Paired mutations in a nanobody modelled against a metal-sulfur cluster assembly factor

A tyrosine was the only aromatic residue at the site studied here, on a metal-sulfur cluster assembly factor from Bacteroidota. It lay in a β-strand, near helices bearing leucines and many charged side chains. All structures and all statements about binding below came from computation, and none from experiment.

Target sequence: METKAPDTLERVLETLKYIIDPEIGINIVDLGLVYKVTAEEERIYIELTLTTKGCPMSGTITTATQQILKRMFPTHGIEVELVWWPMWSPELITDEGRRQLDKM

Starting nanobody sequence: QVQLQESGGGLVQAGGSLRLSCAASGSIFSRKAMGWYRQAPGKQREFVAISQVVLIAYAGSVKGRFTISRDNAKNTVYLQMNSLEPEDTAVYYCNVKIDGVRYWGQGTQVTVSA

This is the structural model for those sequences.
């Protein structure tokens, strides 16, 4: 018996790539803004940071994260938390994020 | 050429601990997603943990008991497994994802006796 469904964590991570930081234009996963993901049977927990503390768009990114995850995972409780440690820096950007930045 | 070599598996009694290692070669993976999956006899391979740069993610079943870490200077990812239970018995596989393609190690057996 074989399941065709992708792993829930994989689906969560791919879903998060649809969320674009509006200041930089790179998705939040490749920008290194996602610090923790826990995918439980009925709960998804996310820790996010932002490139700038106090950014007016902080509520926008957090809300967008909650909304897309709730839409894609309607049977899961979605918890999104903003965290500020460790402080974000450009060294947290993934290889893919750097490649996209080089094209800009 | 990507090559992954797991080590650190073995037999342990319930409540015990093991530390798995996965040495990678053929490229520098400091910014690539590396992680651990496991497959128990007769079951599908399942996600355990992943690390990419700062991102750390765990399956809910191992949260709080397992810790993934990496040493980029050694091109190595680790899985510290504490409070082991018989249900953790499986072959544990390291992987890395490069350009959408996953590369797997040969696996290391972890057996947890009651």
């Amino acid at each position: 018996m074989e399941t065709k469904a992708p792993d829930t964590l994989e689906r969560v991570l791919e879903t998060l790539k649809y969320i674009i930081d509006p200041e930089i234009g790179i998705n939040i996963v490749d920008l290194g803004l996602v610090y923790k993901v826990t995918a439980e049977e009925e709960r998804i927990y996310i820790e996010l940071t932002l490139t700038t503390k106090g950014c007016p768009m902080s509520g926008t990114i957090t809300t967008a994260t909650q909304q897309i995850l709730k839409r894609m995972f309607p049977t899961h409780g979605i918890e999104v938390e903003l965290v500020w440690w460790p402080m974000w820096s450009p060294e947290l950007i993934t290889d893919e994020g750097r490649r996209q930045l080089d094209k800009m | 050429q990507v090559q992954l070599q797991e080590s650190g598996g073995g037999l342990v009694q319930a409540g015990g601990s093991l530390r798995l290692s996965c040495a990678a070669s053929g490229s520098i993976f400091s910014r690539k997603a590396m992680g651990w999956y496991r497959q128990a006899p007769g079951k599908q391979r399942e996600f355990v943990a992943i690390s990419q740069v700062v991102l750390i993610a765990y399956a809910g079943s191992v949260k709080g008991r397992f810790t993934i870490s990496r040493d980029n200077a050694k091109n190595t990812v680790y899985l510290q497994m504490n409070s082991l239970e018989p249900e953790d018995t499986a072959v544990y596989y390291c992987n890395v994802k490069i350009d959408g393609v996953r590369y797997w190690g040969q696996g290391t057996q972890v057996t947890v006796s009651a």

Residues were numbered sequentially along each chain, without an antibody numbering scheme. A script made each candidate by mutating the incumbent, meaning the best design up to that point. Mutated residues always belonged to the binder, and the partners they touched to the target.

The first candidate carried I56R in CDR2 and I98R in CDR3. Neither isoleucine had assignable contacts, because the starting design could not be placed reliably. The pair was predicted to improve binding greatly and became the incumbent. Arg56 formed main-chain hydrogen bonds with target Tyr35 and Val37, as in strand pairing, while binder Arg98 had no lasting partner. Such bonds do not require arginine, so the contacts left the side chains' role unexplained.

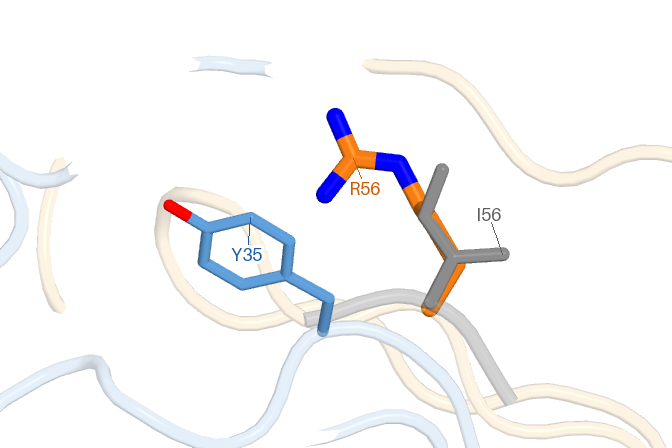
I56R is shown beside target Tyr35, with the old side chain gray, the new one orange and target residues blue. Dashes in these pictures mark polar contacts in a single prediction; a bond that most other predictions lack is treated as absent in the text.

I50Y and L55N came next, both in CDR2. Ile50 had rested against the target's helical Leu9 and Leu13, and Leu55 against Val34. Predicted affinity fell sharply, and no dependable binding mode emerged. A bulky phenol and a polar amide may have been poor matches for these aliphatic surfaces.

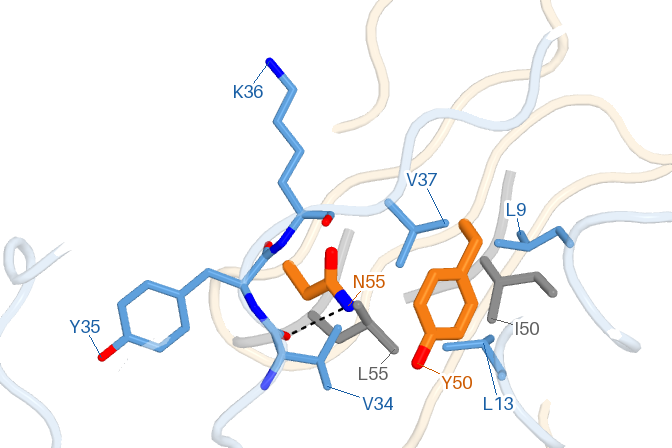
L55N and I50Y are shown with target Leu9, Leu13 and Val34 to Val37.

The third candidate combined R31T in CDR1 with L55F. Arg31 had hydrogen-bonded to the backbone of target Glu91 and Ile93 and lain against Asp95 and the like-charged Arg98, while Leu55 had touched Val34. The combination was predicted to be highly deleterious, and its placement was uncertain. Threonine probably lacked arginine's reach, and phenylalanine, though hydrophobic, may have fitted less well than leucine.

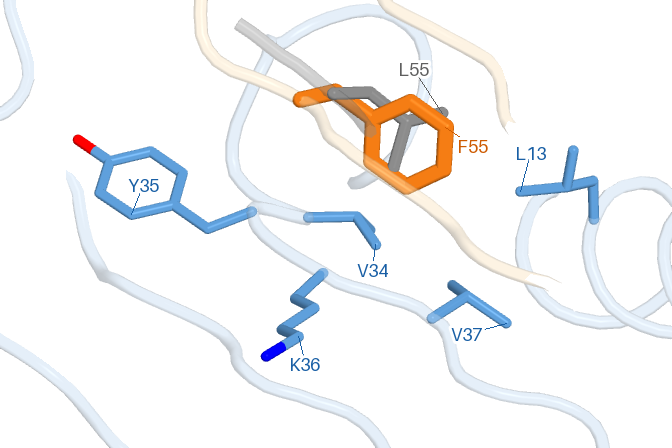
L55F is shown with target Leu13 and Val34 to Val37.

R31K and R102K exchanged arginine for lysine at the CDR1 contact with the Glu91 and Ile93 backbone and at a CDR3 salt bridge with Glu10. This candidate came out behind in the prediction. The lysines preserved those interactions, and Lys31 touched Thr94 and Asp95 but no longer target Arg98. Elsewhere, close packing was lost between binder Lys32 and Asp95, binder Ile50 and Leu9, and binder Lys63 and Glu40. Charge alone may therefore have been insufficient to hold the same fit.

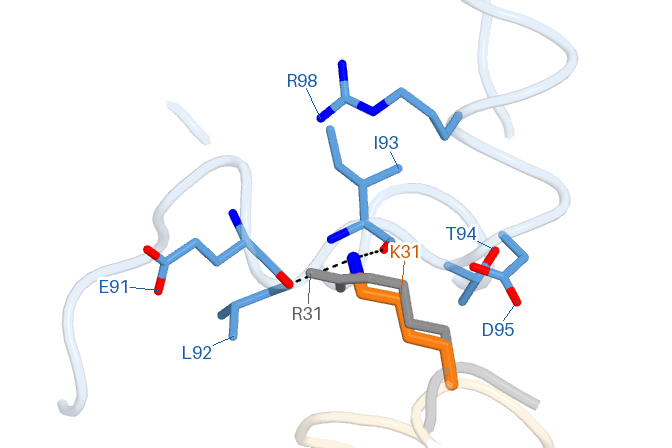
R31K is shown with target Glu91 to Asp95 and Arg98.

V53A was paired with D99Q. Val53, in CDR2, had nestled against target Leu92 and Thr94, whereas Asp99, in CDR3, had no persistent contact. The mutations were predicted to impair binding severely, leaving no reliable pose. Lost hydrophobic contact at position 53 was the more obvious explanation, although D99Q could not be excluded.

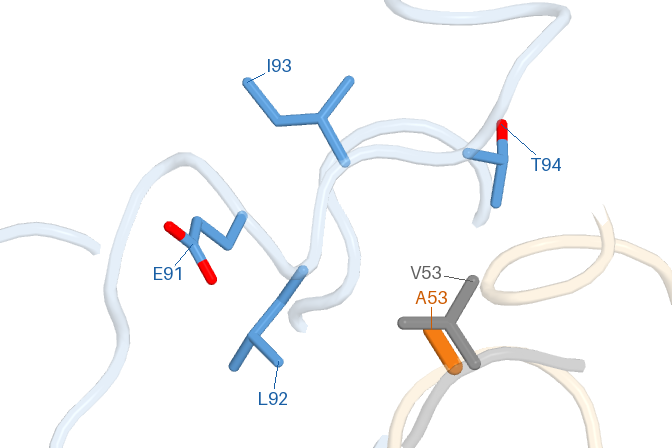
V53A is shown with target Glu91 to Thr94.

The sixth candidate introduced A57I and R102Q. Ala57, in CDR2, had sat against target Leu9, Leu13 and Val37, and Arg102 had paired with Glu10. The pair was predicted to be very damaging, and the nanobody could not be positioned with confidence. Isoleucine may have crowded a space suited to a methyl group, and neutral glutamine could not form a salt bridge.

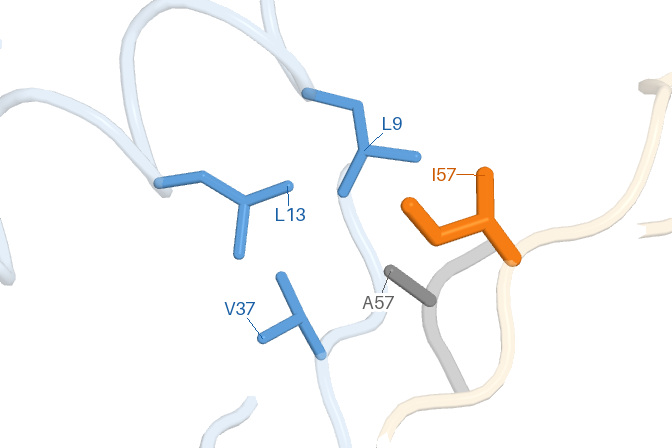
A57I is shown with target Leu9, Leu13 and Val37.

Y58L and K97D altered a CDR2 tyrosine whose main chain had bonded to target Val37 and Ala39, and a CDR3 lysine that had formed a salt bridge with Glu14. Predicted affinity dropped steeply, with no settled pose. Aspartate would be expected to repel Glu14, whereas the tyrosine's backbone contacts gave no clear reason for leucine to matter.

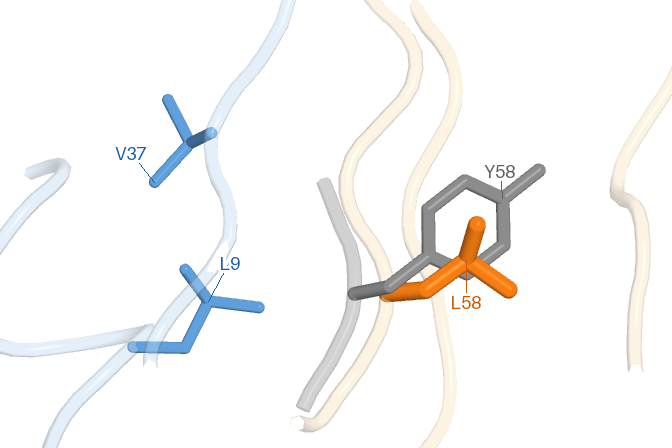
Y58L is shown with target Leu9 and Val37.

The eighth candidate carried I28N and R56E. Ile28, in CDR1, had no regular partner, and Arg56 had bonded through its main chain to Tyr35 and Val37. The pair was predicted to be beneficial and became the incumbent. Asn28 also stayed clear of the target, and Glu56 kept the backbone bonds despite its reversed charge. Binder Arg31 gained a main-chain bond with Asp95, while binder Lys63 lost its packing against Glu40. Strand pairing thus appeared to accept either charge at position 56, but the contacts did not show which mutation helped.

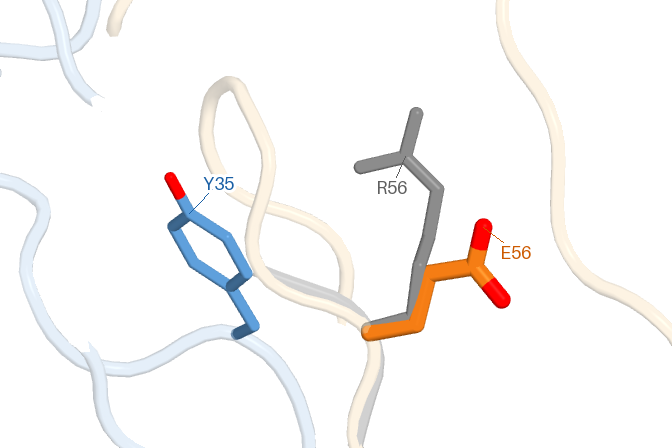
R56E is shown beside target Tyr35.

K32H and R102H placed histidines where Lys32, in CDR1, had formed a salt bridge with Asp95 and Arg102 another with Glu10. The candidate came out far behind in the prediction. His32 still touched and hydrogen-bonded to Asp95, but His102 had no stable contact. Binder Ile50 came away from Leu9 and Leu13, and binder Asp99 approached the like-charged Asp95. Losing the Glu10 pairing and the nearby hydrophobic contacts was a plausible cause.

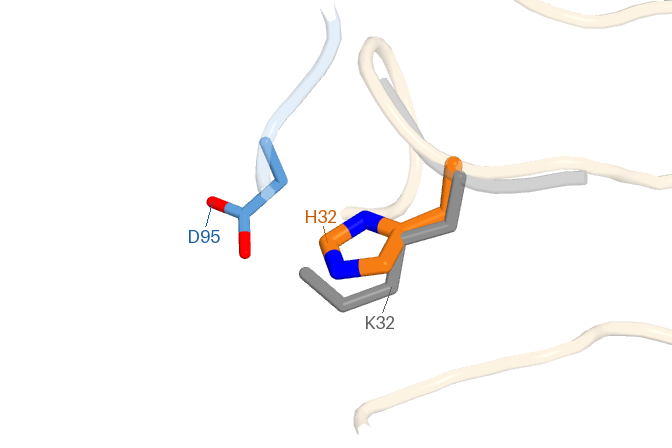
K32H is shown beside target Asp95.

L55Y and Y58R both fell in the segment running along the target strand. In the incumbent, Leu55 lay across Val34, Tyr35 and Lys36, and the Tyr58 backbone bonded to Val37 and Ala39. The mutations were predicted to impair binding heavily, and no credible pose remained. A rigid ring at position 55 may have disturbed the alignment of the strands, while the effect of Arg58 was unclear.

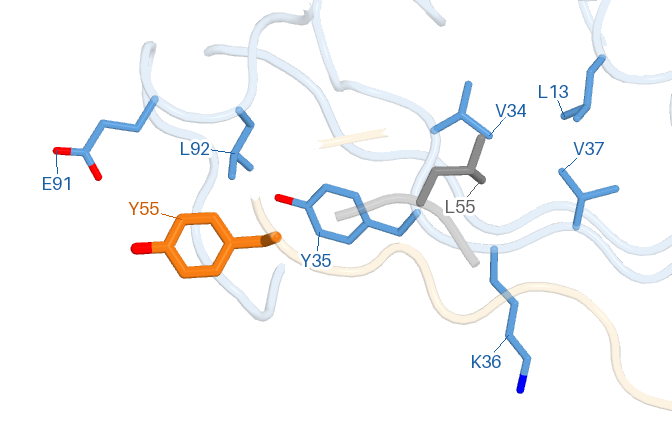
L55Y, overlaid on the earlier design's pose, is shown with target Leu13, Val34 to Val37, Glu91 and Leu92.

The eleventh candidate had R31A and L55S. Arg31 had engaged Glu91, Ile93, Asp95 and Arg98 of the target, and Leu55 had covered Val34 to Lys36. Predicted affinity fell a long way, and the binding mode became indeterminate. Both replacements were much smaller, and probably gave up side-chain hydrogen bonding at one position and buried hydrophobic surface at the other.

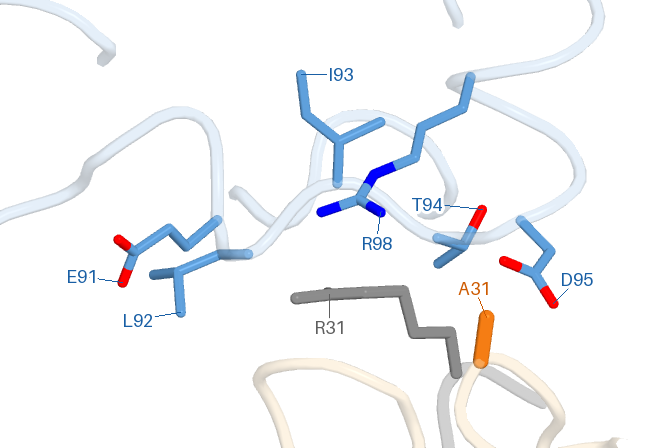
R31A, overlaid on the earlier design's pose, is shown with target Glu91 to Asp95 and Arg98.

R31Y and L55Y put tyrosines at the same positions, replacing the arginine that bonded to the Glu91 and Ile93 backbone and the leucine on the strand. This pair was predicted to be strongly deleterious and gave no trustworthy pose. Bulk seemed no substitute for shape and chemistry, since tyrosine offered neither arginine's flexible, charged donor group nor leucine's compact branch.

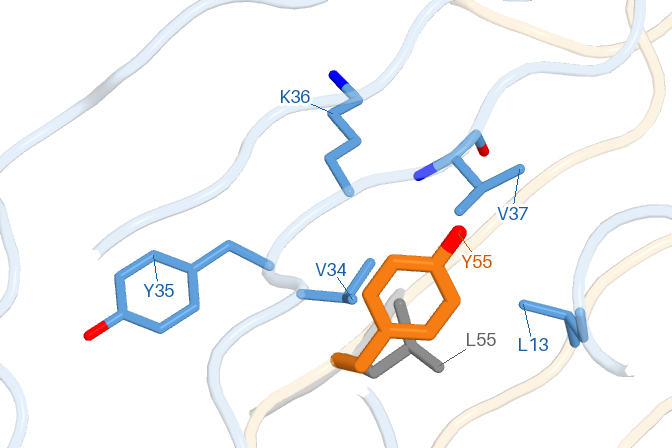
L55Y, overlaid on the earlier design's pose, is shown with target Leu13 and Val34 to Val37.

A57L and Y58I changed neighbouring residues, the alanine against Leu9, Leu13 and Val37 and the tyrosine paired with the Val37 and Ala39 backbone. The prediction put this candidate well behind the incumbent, without a defined placement. Like isoleucine earlier, leucine at position 57 may have pushed the two backbones apart, though Y58I could also have contributed.

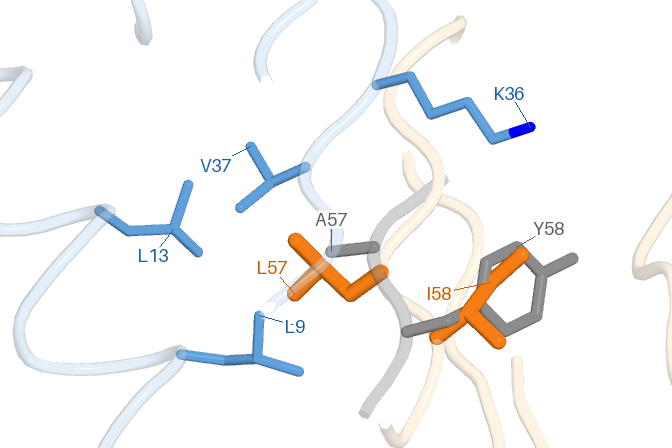
Y58I and A57L are shown with target Leu9, Leu13, Lys36 and Val37.

The fourteenth candidate combined V53R and V54A in CDR2. Both valines had touched target Leu92, with Val53 also meeting Thr94 and Val54 meeting Tyr35. The combination was predicted to be severely damaging, and the complex was no longer reliably modelled. A long charged residue beside a shortened one probably spoiled the hydrophobic cover over Leu92.

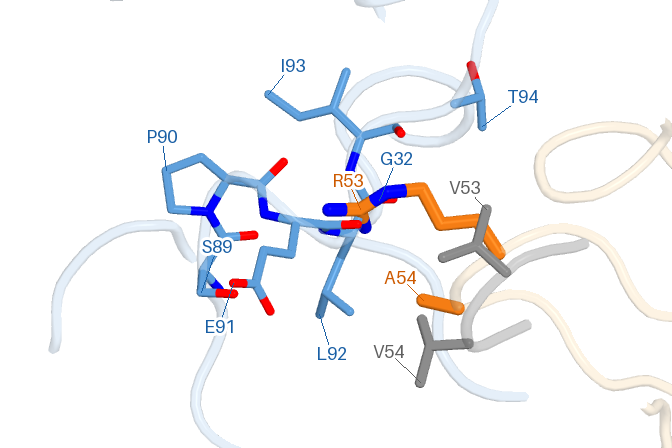
V53R and V54A, overlaid on the earlier design's pose, are shown with target Gly32 and Ser89 to Thr94.

R31Q was then combined with Y58I, changing the arginine bonded to Glu91, Ile93 and Asp95 and the tyrosine bonded to Val37 and Ala39. A large fall in predicted affinity followed, with no convincing pose. Glutamine can donate hydrogen bonds, but being shorter and neutral it may have held the backbone carbonyls poorly. The share due to Y58I was unknown.

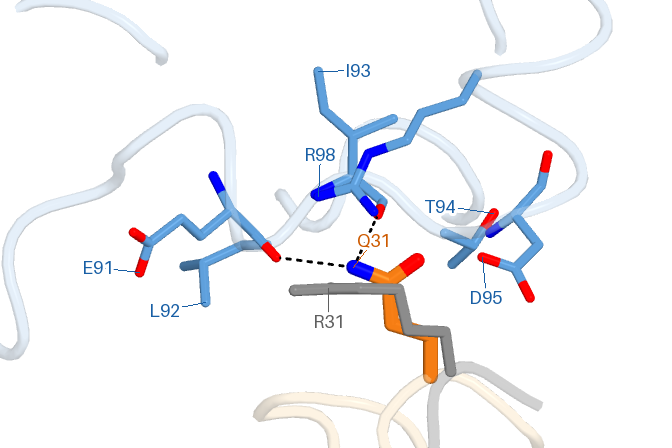
R31Q is shown with target Glu91 to Asp95 and Arg98.

L55E and A57E introduced glutamates where leucine had contacted Val34 to Lys36 and alanine had faced Leu9, Leu13 and Val37. They were predicted to impair binding drastically, and no firm placement was found. Burying carboxylates against largely nonpolar surfaces would be costly, particularly in the apparently tight space at position 57.

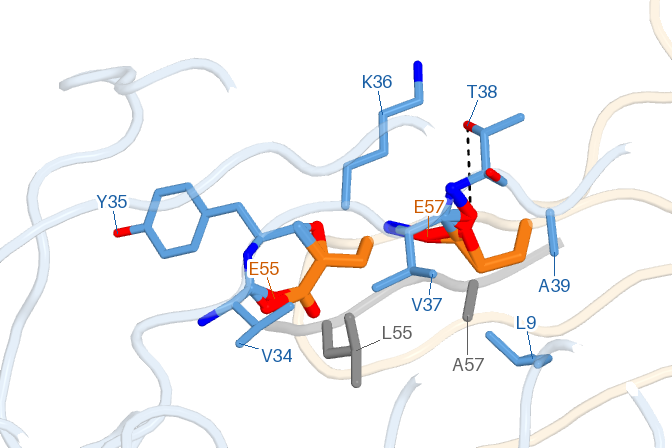
L55E and A57E are shown with target Leu9 and Val34 to Ala39.

The seventeenth candidate carried K32N and Q52E. Lys32 had formed a salt bridge with Asp95, and Gln52, in CDR2, had leaned on Thr94. The pair was predicted to be advantageous and became the incumbent. Asn32 touched and hydrogen-bonded to Asp95, which now formed a salt bridge with binder Arg98. Glu52 kept the Thr94 contact but lay near the like-charged Asp30, and binder Asp99 neared the acidic Asp95 and Glu96. The new salt bridge may have outweighed these repulsions, although neither mutation could be credited alone.

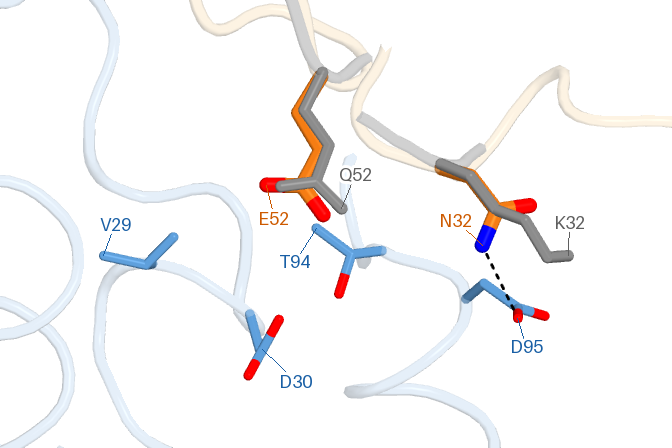
Q52E and K32N are shown with target Val29, Asp30, Thr94 and Asp95.

N32Y and E52L replaced the asparagine bonded to Asp95 and the glutamate lying against Thr94 near Asp30. Predicted affinity fell markedly. Tyr32 still bonded to Asp95 and Leu52 still touched Thr94, but binder Arg98 lost its salt bridge with Asp95. Relief of several like-charge approaches, including binder Lys97 to Lys17 and binder Asp99 to Glu96, did not compensate. The larger ring may have kept binder Arg98 from its partner.

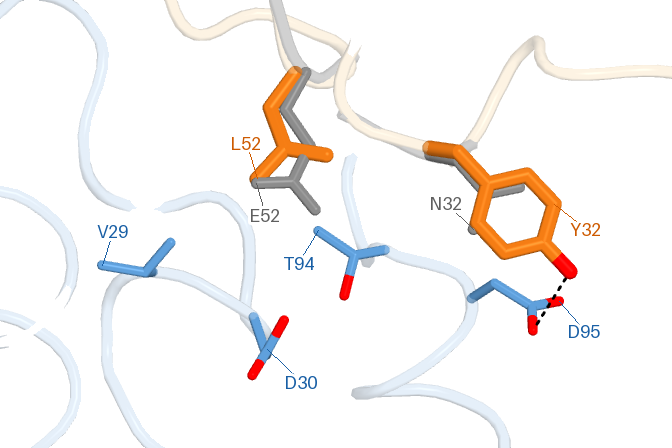
E52L and N32Y are shown with target Val29, Asp30, Thr94 and Asp95.

The seventeenth candidate was the best overall. It differed from the start by I28N, K32N, Q52E, I56E and I98R, had a confidently modelled interface, and was predicted to bind far better.

Final nanobody sequence: QVQLQESGGGLVQAGGSLRLSCAASGSNFSRNAMGWYRQAPGKQREFVAISEVVLEAYAGSVKGRFTISRDNAKNTVYLQMNSLEPEDTAVYYCNVKRDGVRYWGQGTQVTVSA

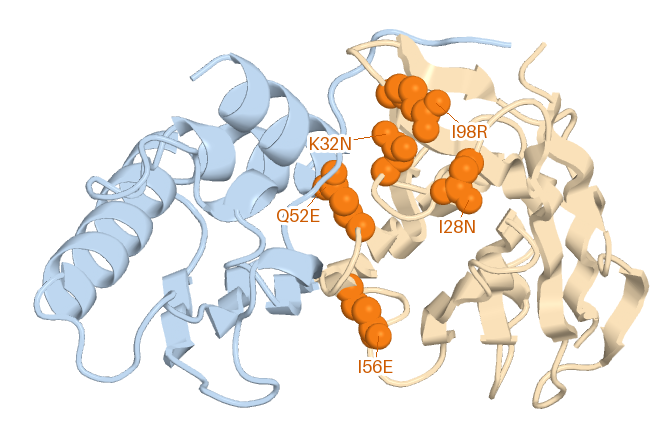
The whole final complex is shown with the target pale blue, the binder pale orange and side chains that differ from the start as orange spheres.

The predictions favored a binder that paired its backbone with the target strand, through positions 56, 58 and 60 against Tyr35, Val37 and Ala39. Around this pairing they favored aliphatic side chains of the original size: Ile50 and the small Ala57 against Leu9 and Leu13, Val53 and Val54 over Leu92, and Leu55 along Val34 to Lys36. Framework Phe47 added contact with target Asp7, Leu9 and Glu10. Position 56 accepted either charge, and every candidate that replaced Tyr58 was predicted to bind much worse.

At the acidic margins, the predictions favored Arg31 for the Glu91 to Asp95 segment, Lys97 for Glu14 and Arg102 for Glu10, with framework Lys63 pairing with Glu40. Target Asp95 was best served by a small hydrogen-bonding Asn32 together with binder Arg98, in a design that also held Glu52. The changes to avoid were enlarging position 57, putting aromatic, polar or charged residues at 55, shrinking the valines, replacing Arg31 and removing the positive charges facing Glu10 and Glu14. Because mutations always came in pairs, these single-position preferences remained inferences.